# Fitting an antibody to a single-stranded DNA-binding protein

How does an antibody grip a surface where hydrophobic side chains lie among acids and bases? Covering nonpolar groups is generally favorable, but a charge buried along with them loses its water and needs a new partner. This site, on the single-stranded DNA-binding protein of Sciscionella, poses that problem across strands, loops and a short stretch of helix.

Target sequence: MNQTVLTVVGNVATDPVLRKTAEQIPVANFRLASTERRFDKELGQWVDGDTLFIAVTSWRKLAERVGETLRTGDPVVVTGKIVTKSFEHEGNMRTVTEMTGYAIGPNIARCSVTVRRANHELEPVEWVPEVAA

Starting antibody variable domains: VH: EVQLQESGPSLVKPSQTLSLTCSVTGDSIIRLFLSWIRKFPGNKLEYMGYIFGEDNTDYHPSLKSRISITRDTSKNQHYLQLSSVTTEDTATYYCANLDGNYWGEGTLVTVSA VL: DIVLTQSPATLSVTPGDSVSLSCRASQSISSKLHWYQQKSHESPRLLIKYASALMSGIPSRFSGSGSGTDFTLSINSVETEDFGMYFCQQGLELPFTFGGGTKLEIK

Predicted starting complex, target first:
Amino acid sequence: MNQTVLTVVGNVATDPVLRKTAEQIPVANFRLASTERRFDKELGQWVDGDTLFIAVTSWRKLAERVGETLRTGDPVVVTGKIVTKSFEHEGNMRTVTEMTGYAIGPNIARCSVTVRRANHELEPVEWVPEVAA
Amino acid sequence: EVQLQESGPSLVKPSQTLSLTCSVTGDSIIRLFLSWIRKFPGNKLEYMGYIFGEDNTDYHPSLKSRISITRDTSKNQHYLQLSSVTTEDTATYYCANLDGNYWGEGTLVTVSA
Amino acid sequence: DIVLTQSPATLSVTPGDSVSLSCRASQSISSKLHWYQQKSHESPRLLIKYASALMSGIPSRFSGSGSGTDFTLSINSVETEDFGMYFCQQGLELPFTFGGGTKLEIK
């Protein structure tokens, strides 16, 4: 109903950690850092502003791709659901805001990317869009 | 610059619990994924376990029943406890970040009667 | 667990020689292969990440190559400071694992 979905543009801040749950479901974790750049009038130059750090969790095939592909430093765009969770740690209440990534891609404004695509051969290929079930 | 330093006893008797501390300076451990690694006398390196995210841990399967990795963010320290040690646990113990670019100096722990 | 097999176990060379060290993974690890050097009484030192990315401060005589299952660390014109142990480590999935190491020693 009132899920919060947002897009974060930033950099991978930690190497993705790929593992499997007890149910053998792939899961990958990494931190995402998004640092604002702003002009400092007193210095007359651009400086780093506020930084958002957020834990990103991805699942299943996306997790496998994250583990295979992403590296610390990579410029990325992540869209996903965020929540703030509370939990007890060492007798103290703690809160954390975390993100489940639904879509993750390279920020091609900040890097060069090669996309592996279907073969574009000119040979006629009989392709019948039949309903297979 | 991030710096890590291990501390703890150098001699532990069999069946006791090995307890080590990793002190971190230069960044908050909340932002780091951290691990414990050990090097056996035959130059074999083994990841023992990891702490990452919101105090999530993952342990090497062979150690799962007797290892605990914890942290204290107010002291910027993370800890290793390994129970029921044997002479086979004699090794140099390192703490490191998971990216692998910051390592402690290591501490030799000998398990001997 | 992903097994990394390093060969040779020992490599005896004279300073000035060029060498290659091999690391083979039991399954594809993409390019998530990292190389460490460890000298006596020192901590491991990260040389190369992601198979081929040379870490800051590491001499350019070190280079890495490979992808999938077969990886190579090359040292062009070995210097006396290069003798020691070399380990590969896979960083694709937990548990992370190390190879058995190659000892680079003076002939």
């Amino acid at each position: 109903m009132n899920q919060t979905v947002l897009t974060v543009v930033g950099n991978v801040a930690t190497d993705p950690v790929l593992r499997k749950t007890a149910e053998q479901i792939p899961v990958a974790n990494f931190r995402l850092a998004s640092t604002e750049r702003r002009f400092d009038k007193e210095l007359g130059q651009w400086v780093d502003g506020d930084t958002l750090f957020i834990a990103v969790t991805s699942w299943r095939k996306l997790a496998e791709r994250v583990g295979e592909t992403l590296r610390t430093g990579d410029p990325v765009v992540v869209t996903g659901k965020i929540v703030t969770k509370s939990f007890e740690h060492e007798g103290n209440m703690r809160t954390v805001t975390e993100m489940t990534g639904y879509a993750i891609g390279p920020n091609i404004a900040r890097c060069s990317v090669t996309v592996r695509r279907a073969n574009h051969e000119l040979e006629p290929v009989e392709w019948v869009p039949e309903v297979a079930a | 610059e991030v710096q890590l330093q291990e501390s703890g006893p150098s001699l532990v008797k069999p069946s006791q619990t090995l307890s080590l501390t990793c002190s971190v300076t230069g960044d908050s451990i909340i932002r780091l994924f951290l691990s414990w690694i050990r090097k056996f006398p035959g130059n074999k390196l083994e990841y023992m376990g990891y702490i990452f995210g919101e105090d999530n841990t993952d342990y090497h399967p062979s150690l799962k029943s007797r290892i605990s990795i914890t942290r204290d963010t107010s002291k910027n320290q993370h800890y290793l406890q390994l129970s029921s040690v044997t002479t086979e646990d004699t090794a140099t113990y390192y703490c490191a970040n998971l990216d692998g670019n910051y390592w402690g100096e290591g501490t030799l722990v000998t398990v001997s009667a | 667990d992903i097994v990394l097999t390093q060969s040779p176990a020992t490599l005896s060379v004279t300073p000035g020689d060029s060498v290659s060290l091999s690391c083979r993974a039991s399954q594809s690890i993409s390019s998530k292969l990292h190389w460490y050097q460890q000298k006596s009484h020192e901590s491991p030192r990260l040389l190369i990440k992601y198979a081929s990315a040379l870490m800051s401060g590491i001499p350019s005589r070190f280079s890495g190559s490979g992808s999938g299952t077969d990886f190579t660390l090359s040292i062009n014109s070995v210097e006396t400071e290069d003798f020691g142990m070399y380990f590969c480590q896979q960083g694709l999935e937990l548990p992370f694992t190390f190879g058995g190491g190659t000892k680079l020693e003076i002939k």

Numbering is sequential along each chain and follows no antibody convention. All structures and effects on binding here are computed predictions, not laboratory measurements.

At the start, heavy-chain F33 and F52 and light-chain L94 gather around target V17. Light-chain K49 and Y50 and heavy-chain D99 meet target D15, while light-chain S30 and K32 hydrogen-bond to the target backbone near the helix's end. Each variant is made from the best design so far and compared with it.

## 1. Light-chain Y50V and L94H

With light-chain Y50V and L94H, predicted affinity decreases sharply. Originally, the tyrosine hydrogen-bonds to target D15 and the T72 backbone, and the leucine rests against target V17 and R19. Valine has no hydroxyl and histidine is more polar than leucine, so either could be costly, but the variant cannot be placed reliably enough to read its contacts.

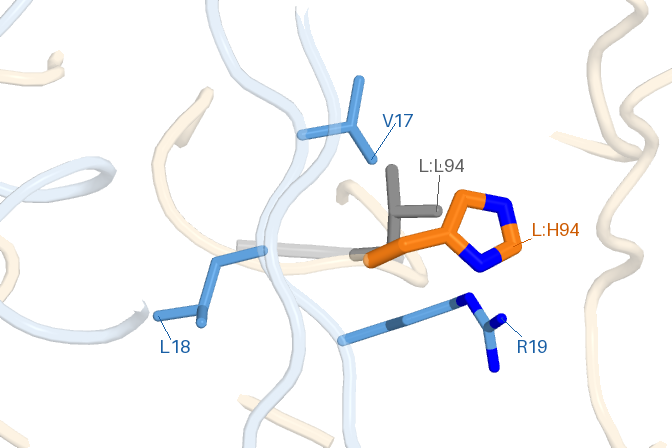
Light-chain L94H beside target V17, L18 and R19, with the old side chain gray, the new one orange and target residues blue. The close-ups each come from a single predicted structure, whose polar contacts are dashed; the description keeps to bonds found in a majority of the models.

## 2. Heavy-chain G53P and D58T

Heavy-chain G53P and D58T leave predicted affinity essentially unchanged. The proline only grazes target R31, and the threonine, like the aspartate before it, only grazes target R19. Elsewhere, heavy-chain T73 loses a hydrogen bond to target R94, while heavy-chain D72 no longer sits near the like-charged target E90. Gains and losses may cancel, and the starting design stays.

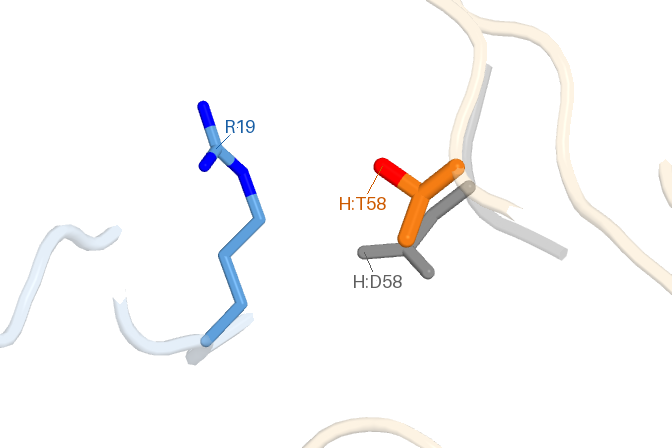
Heavy-chain D58T beside target R19.

## 3. Heavy-chain L98A and light-chain E93D

Heavy-chain L98A with light-chain E93D is predicted to impair binding severely. The original leucine just brushes target V17, and the glutamate lies against target L18. Both replacements shorten a side chain, perhaps removing packing or loop support, but no trustworthy bound arrangement emerges to show the cause.

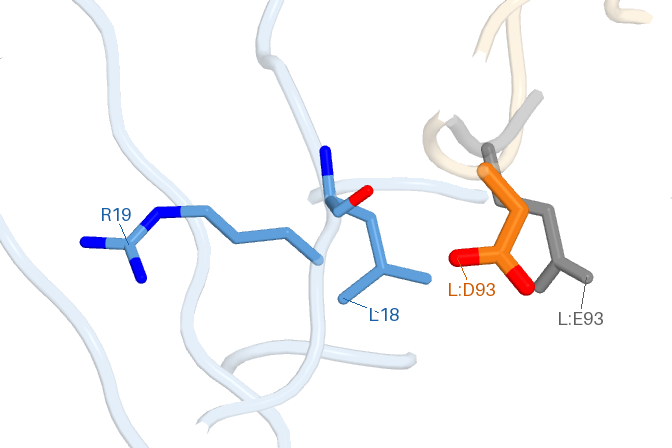
Light-chain E93D beside target L18 and R19.

## 4. Light-chain K32Q and Y50W

The variant carrying light-chain K32Q and Y50W is predicted to bind far more weakly. The lysine donates hydrogen bonds to the backbone of target G67 and L70. Glutamine lacks its charge, and tryptophan trades the tyrosine's hydroxyl for bulk. Either might disturb this polar patch, although the variant's position on the target is uncertain.

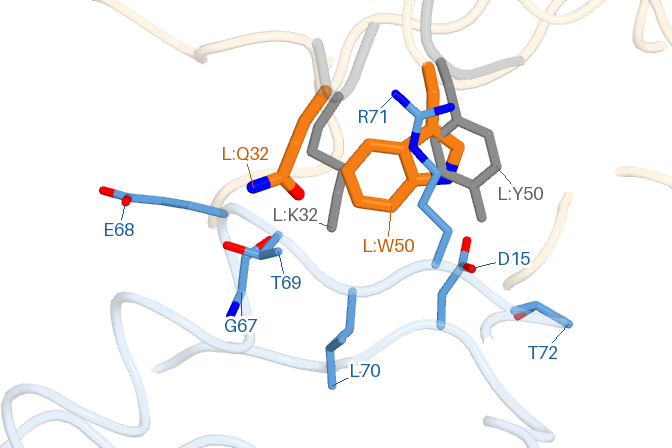
Light-chain K32Q and Y50W, overlaid on the earlier design's pose, near target D15 and G67 through T72.

## 5. Light-chain A53V and E93L

Predicted affinity increases with light-chain A53V and E93L. Where the glutamate meets target L18, the leucine extends across both L18 and R19, and light-chain L92 now reaches target L18 too. The valine merely skims target R71, and some heavy-chain packing is lost. Leucine plausibly suits the nonpolar surface of a leucine and an arginine's stem, though neither replacement is tested alone. Both carry forward.

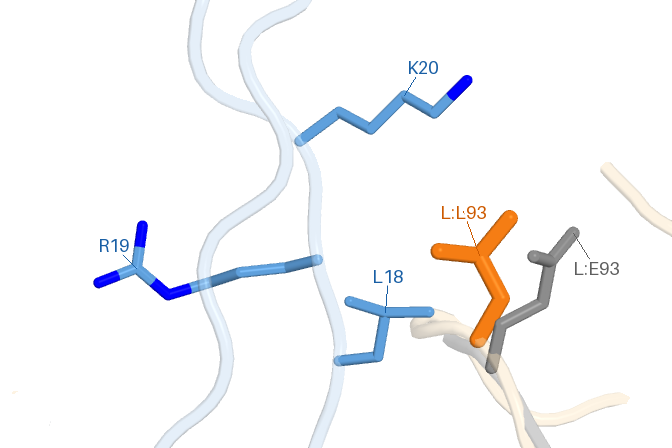
Light-chain E93L beside target L18, R19 and K20.

## 6. Heavy-chain R31N and G53P

Heavy-chain R31N and G53P are predicted to improve binding. Neither old residue holds a steady contact, and both new ones lightly touch target R31. Heavy-chain F33 regains that arginine, while heavy-chain F52 shifts from it to target V17 and N29. Removing a positive charge near an arginine may help, as may a stiffer loop, although G53P brings no net gain in variant 2. Both replacements are kept.

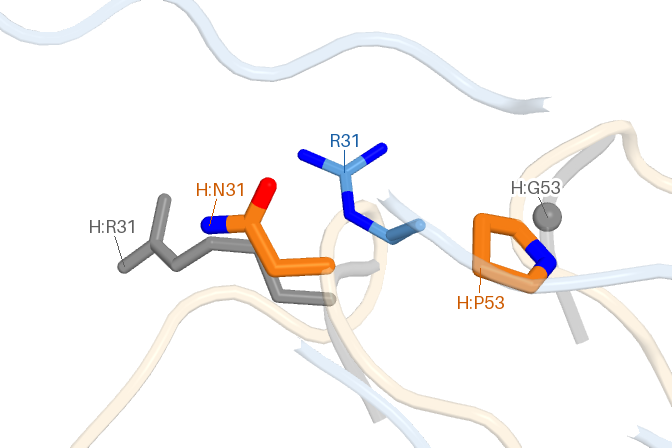
Heavy-chain R31N and G53P beside target R31.

## 7. Heavy-chain N31Y and light-chain Y50D

Combining heavy-chain N31Y with light-chain Y50D decreases predicted affinity. The new tyrosine settles against target R31, and the aspartate forms a salt bridge with target R71. However, light-chain Y50's hydrogen bonds to target D15 and T72 disappear, as does one from heavy-chain D55 to target H89. The gains apparently fail to repay these losses.

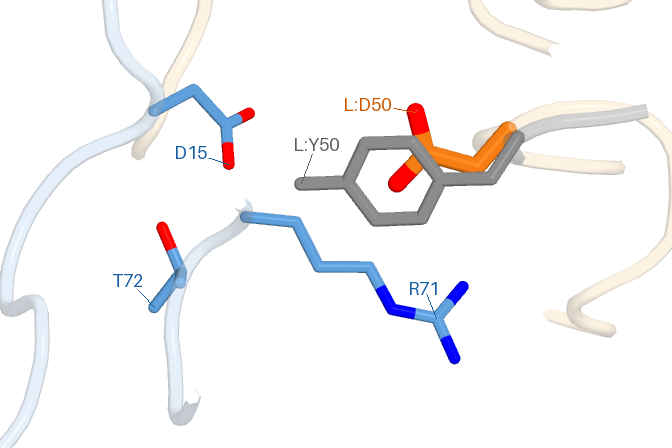
Light-chain Y50D among target D15, R71 and T72.

## 8. Light-chain K49N and Y50Q

Light-chain K49N and Y50Q are predicted to impair binding greatly. Asparagine gives up the lysine's salt bridge to target D15. Glutamine stays against target R71 but reproduces none of the tyrosine's hydrogen bonds. Depriving target D15 of these partners together may explain the size of the drop.

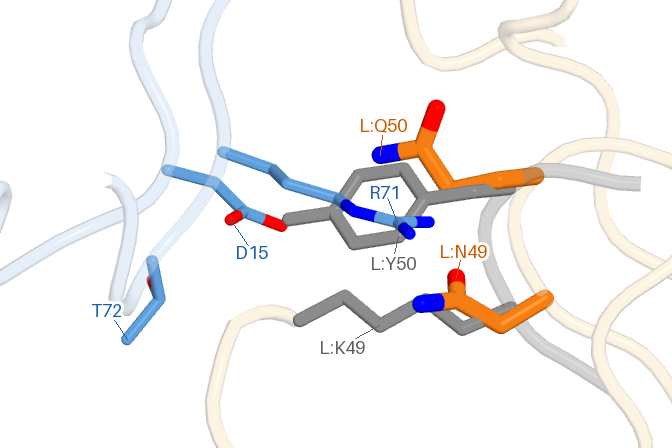
Light-chain K49N and Y50Q near target D15, R71 and T72.

## 9. Light-chain S30N and Y50F

With light-chain S30N and Y50F, the antibody is predicted to bind more weakly. Phenylalanine keeps contact with target R71 but, lacking a hydroxyl, loses the bonds to target D15 and T72. Asparagine likewise stays against target E68 without the serine's bond to its backbone. Packing alone seems a poor substitute here.

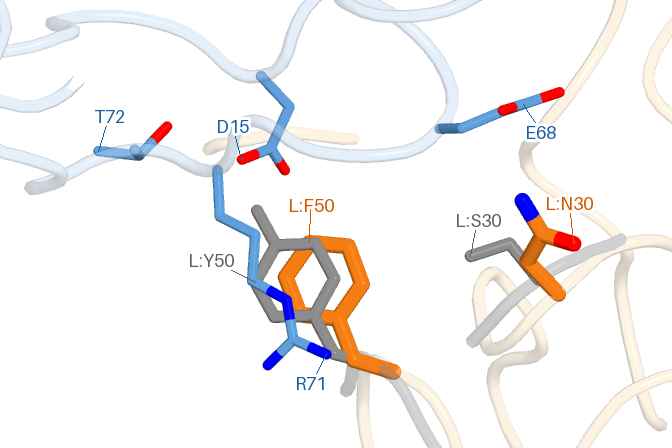
Light-chain S30N and Y50F near target D15, E68, R71 and T72.

## 10. Light-chain Y50D and L93R

Light-chain Y50D and L93R bring a large decrease in predicted affinity. Aspartate again exchanges the tyrosine's hydrogen bonds for a salt bridge to target R71. The new arginine keeps target L18 but loses target R19, possibly because like charges repel.

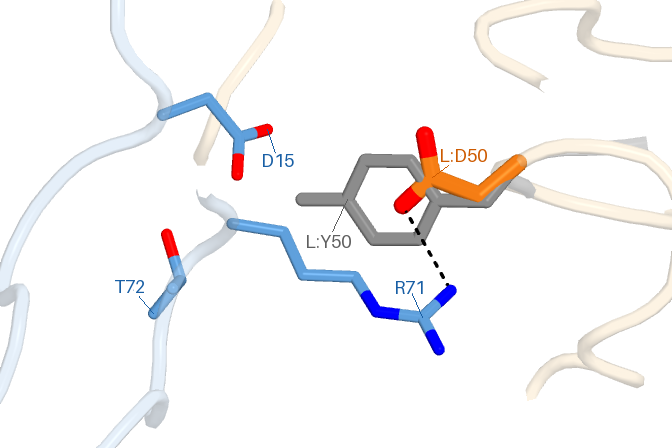
Light-chain Y50D beside target D15, R71 and T72.

## 11. Light-chain S30N and Y50T

Pairing light-chain S30N with Y50T is predicted to impair binding substantially. The old hydrogen bonds vanish, and the new residues scarcely reach target E68 and R71, respectively. This variant differs from variant 9 only by threonine in place of phenylalanine, so its larger loss suggests that the aromatic ring has value even without a hydroxyl.

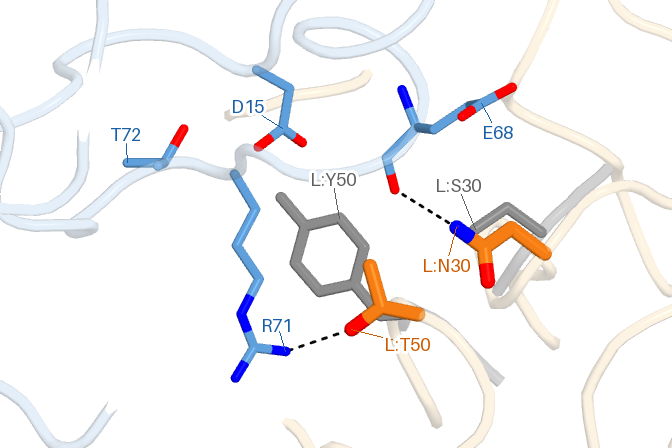
Light-chain S30N and Y50T near target D15, E68, R71 and T72.

## 12. Heavy-chain Y50F and D99I

Predicted affinity decreases with heavy-chain Y50F and D99I. This chain's tyrosine leans on target V17, a contact that phenylalanine does not sustain. Isoleucine removes a negative charge beside target D15, but also gives up a hydrogen bond to its backbone and close packing with target T14 and D15. Relieving the repulsion may cost more than it saves.

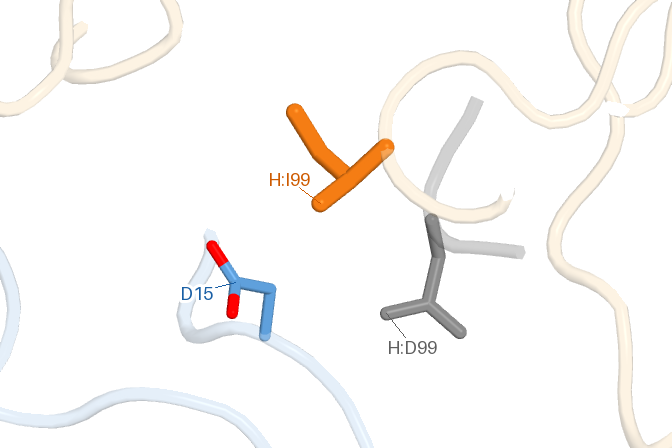
Heavy-chain D99I beside target D15, with the old binder overlaid on the new pose.

## 13. Heavy-chain E54N and light-chain F96Y

The variant with heavy-chain E54N and light-chain F96Y is predicted to bind more tightly. The glutamate only skims target F87 and V96, whereas asparagine hydrogen-bonds to target E98. A neutral amide is probably a better neighbor for that acid. The tyrosine's contacts with target P16 and V17 are faint, but its contribution cannot be separated. Both replacements join the best design so far.

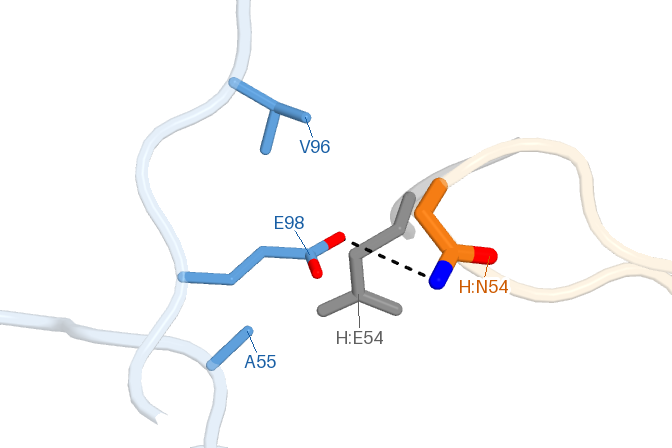
Heavy-chain E54N near target A55, V96 and E98.

## 14. Heavy-chain D55R and light-chain L94V

Heavy-chain D55R and light-chain L94V are predicted to impair binding. Arginine retains a hydrogen bond to target H89 and lies against it, but leaves target F87. Valine preserves the backbone hydrogen bond with target L18 yet loses the leucine's packing with target V17 and R19, presumably because it is shorter.

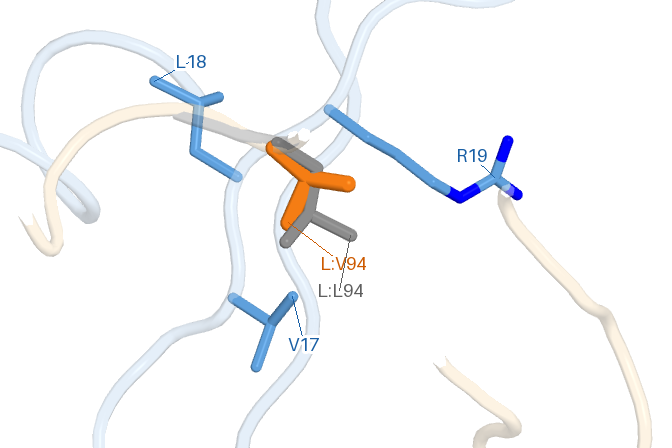
Light-chain L94V beside target V17, L18 and R19.

## 15. Heavy-chain P53T and light-chain L94V

When heavy-chain P53T accompanies light-chain L94V, predicted affinity decreases. The proline's backbone hydrogen-bonds to target R94, whereas threonine makes no lasting contact. Valine again misses target V17 and R19. That repeated loss points toward a need for leucine's reach, though L94V never appears alone.

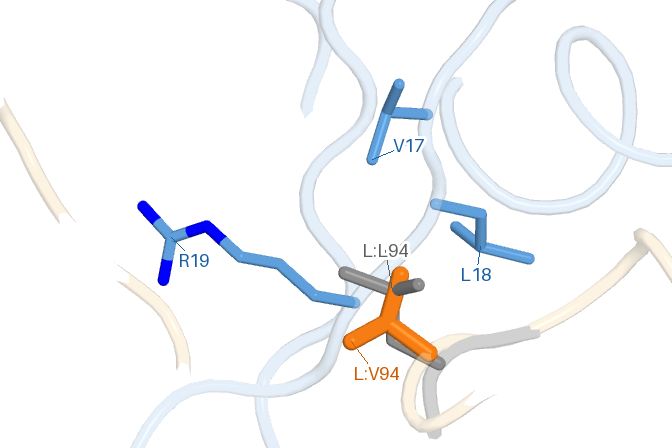
Light-chain L94V with target V17, L18 and R19.

## What the target wants from a binder

The overall best is variant 13, predicted to bind far more tightly than the start, with a confidently modelled interface. It carries heavy-chain R31N, G53P and E54N and light-chain A53V, E93L and F96Y.

Final sequences: VH: EVQLQESGPSLVKPSQTLSLTCSVTGDSIINLFLSWIRKFPGNKLEYMGYIFPNDNTDYHPSLKSRISITRDTSKNQHYLQLSSVTTEDTATYYCANLDGNYWGEGTLVTVSA VL: DIVLTQSPATLSVTPGDSVSLSCRASQSISSKLHWYQQKSHESPRLLIKYASVLMSGIPSRFSGSGSGTDFTLSINSVETEDFGMYFCQQGLLLPYTFGGGTKLEIK

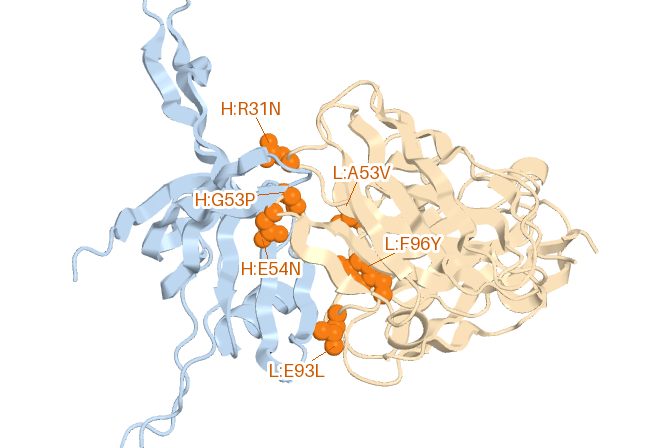
The final complex, with the target pale blue, the binder pale orange and side chains that differ from the start as orange spheres.

Because replacements come in pairs, preferences at single positions are inferences. Along target V17, L18 and R19, the predictions favor hydrophobic cover: leucines at light-chain 93 and 94, and aromatic rings at heavy-chain 33, 50 and 52. Nearby, they favor proline at heavy-chain 53 and a neutral hydrogen-bond donor at heavy-chain 54, facing target E98.

Around target D15, R71 and T72, they favor a positive charge at light-chain 49, aspartate over isoleucine at heavy-chain 99, and both the ring and hydroxyl of light-chain Y50. Every variant replacing that tyrosine is predicted to bind more weakly. Light-chain S30 and K32 supply donors to the target backbone around the helix's end.

The predictions argue against shortening or charging the leucines that cover the strand, and against giving up established hydrogen bonds, even for a new salt bridge.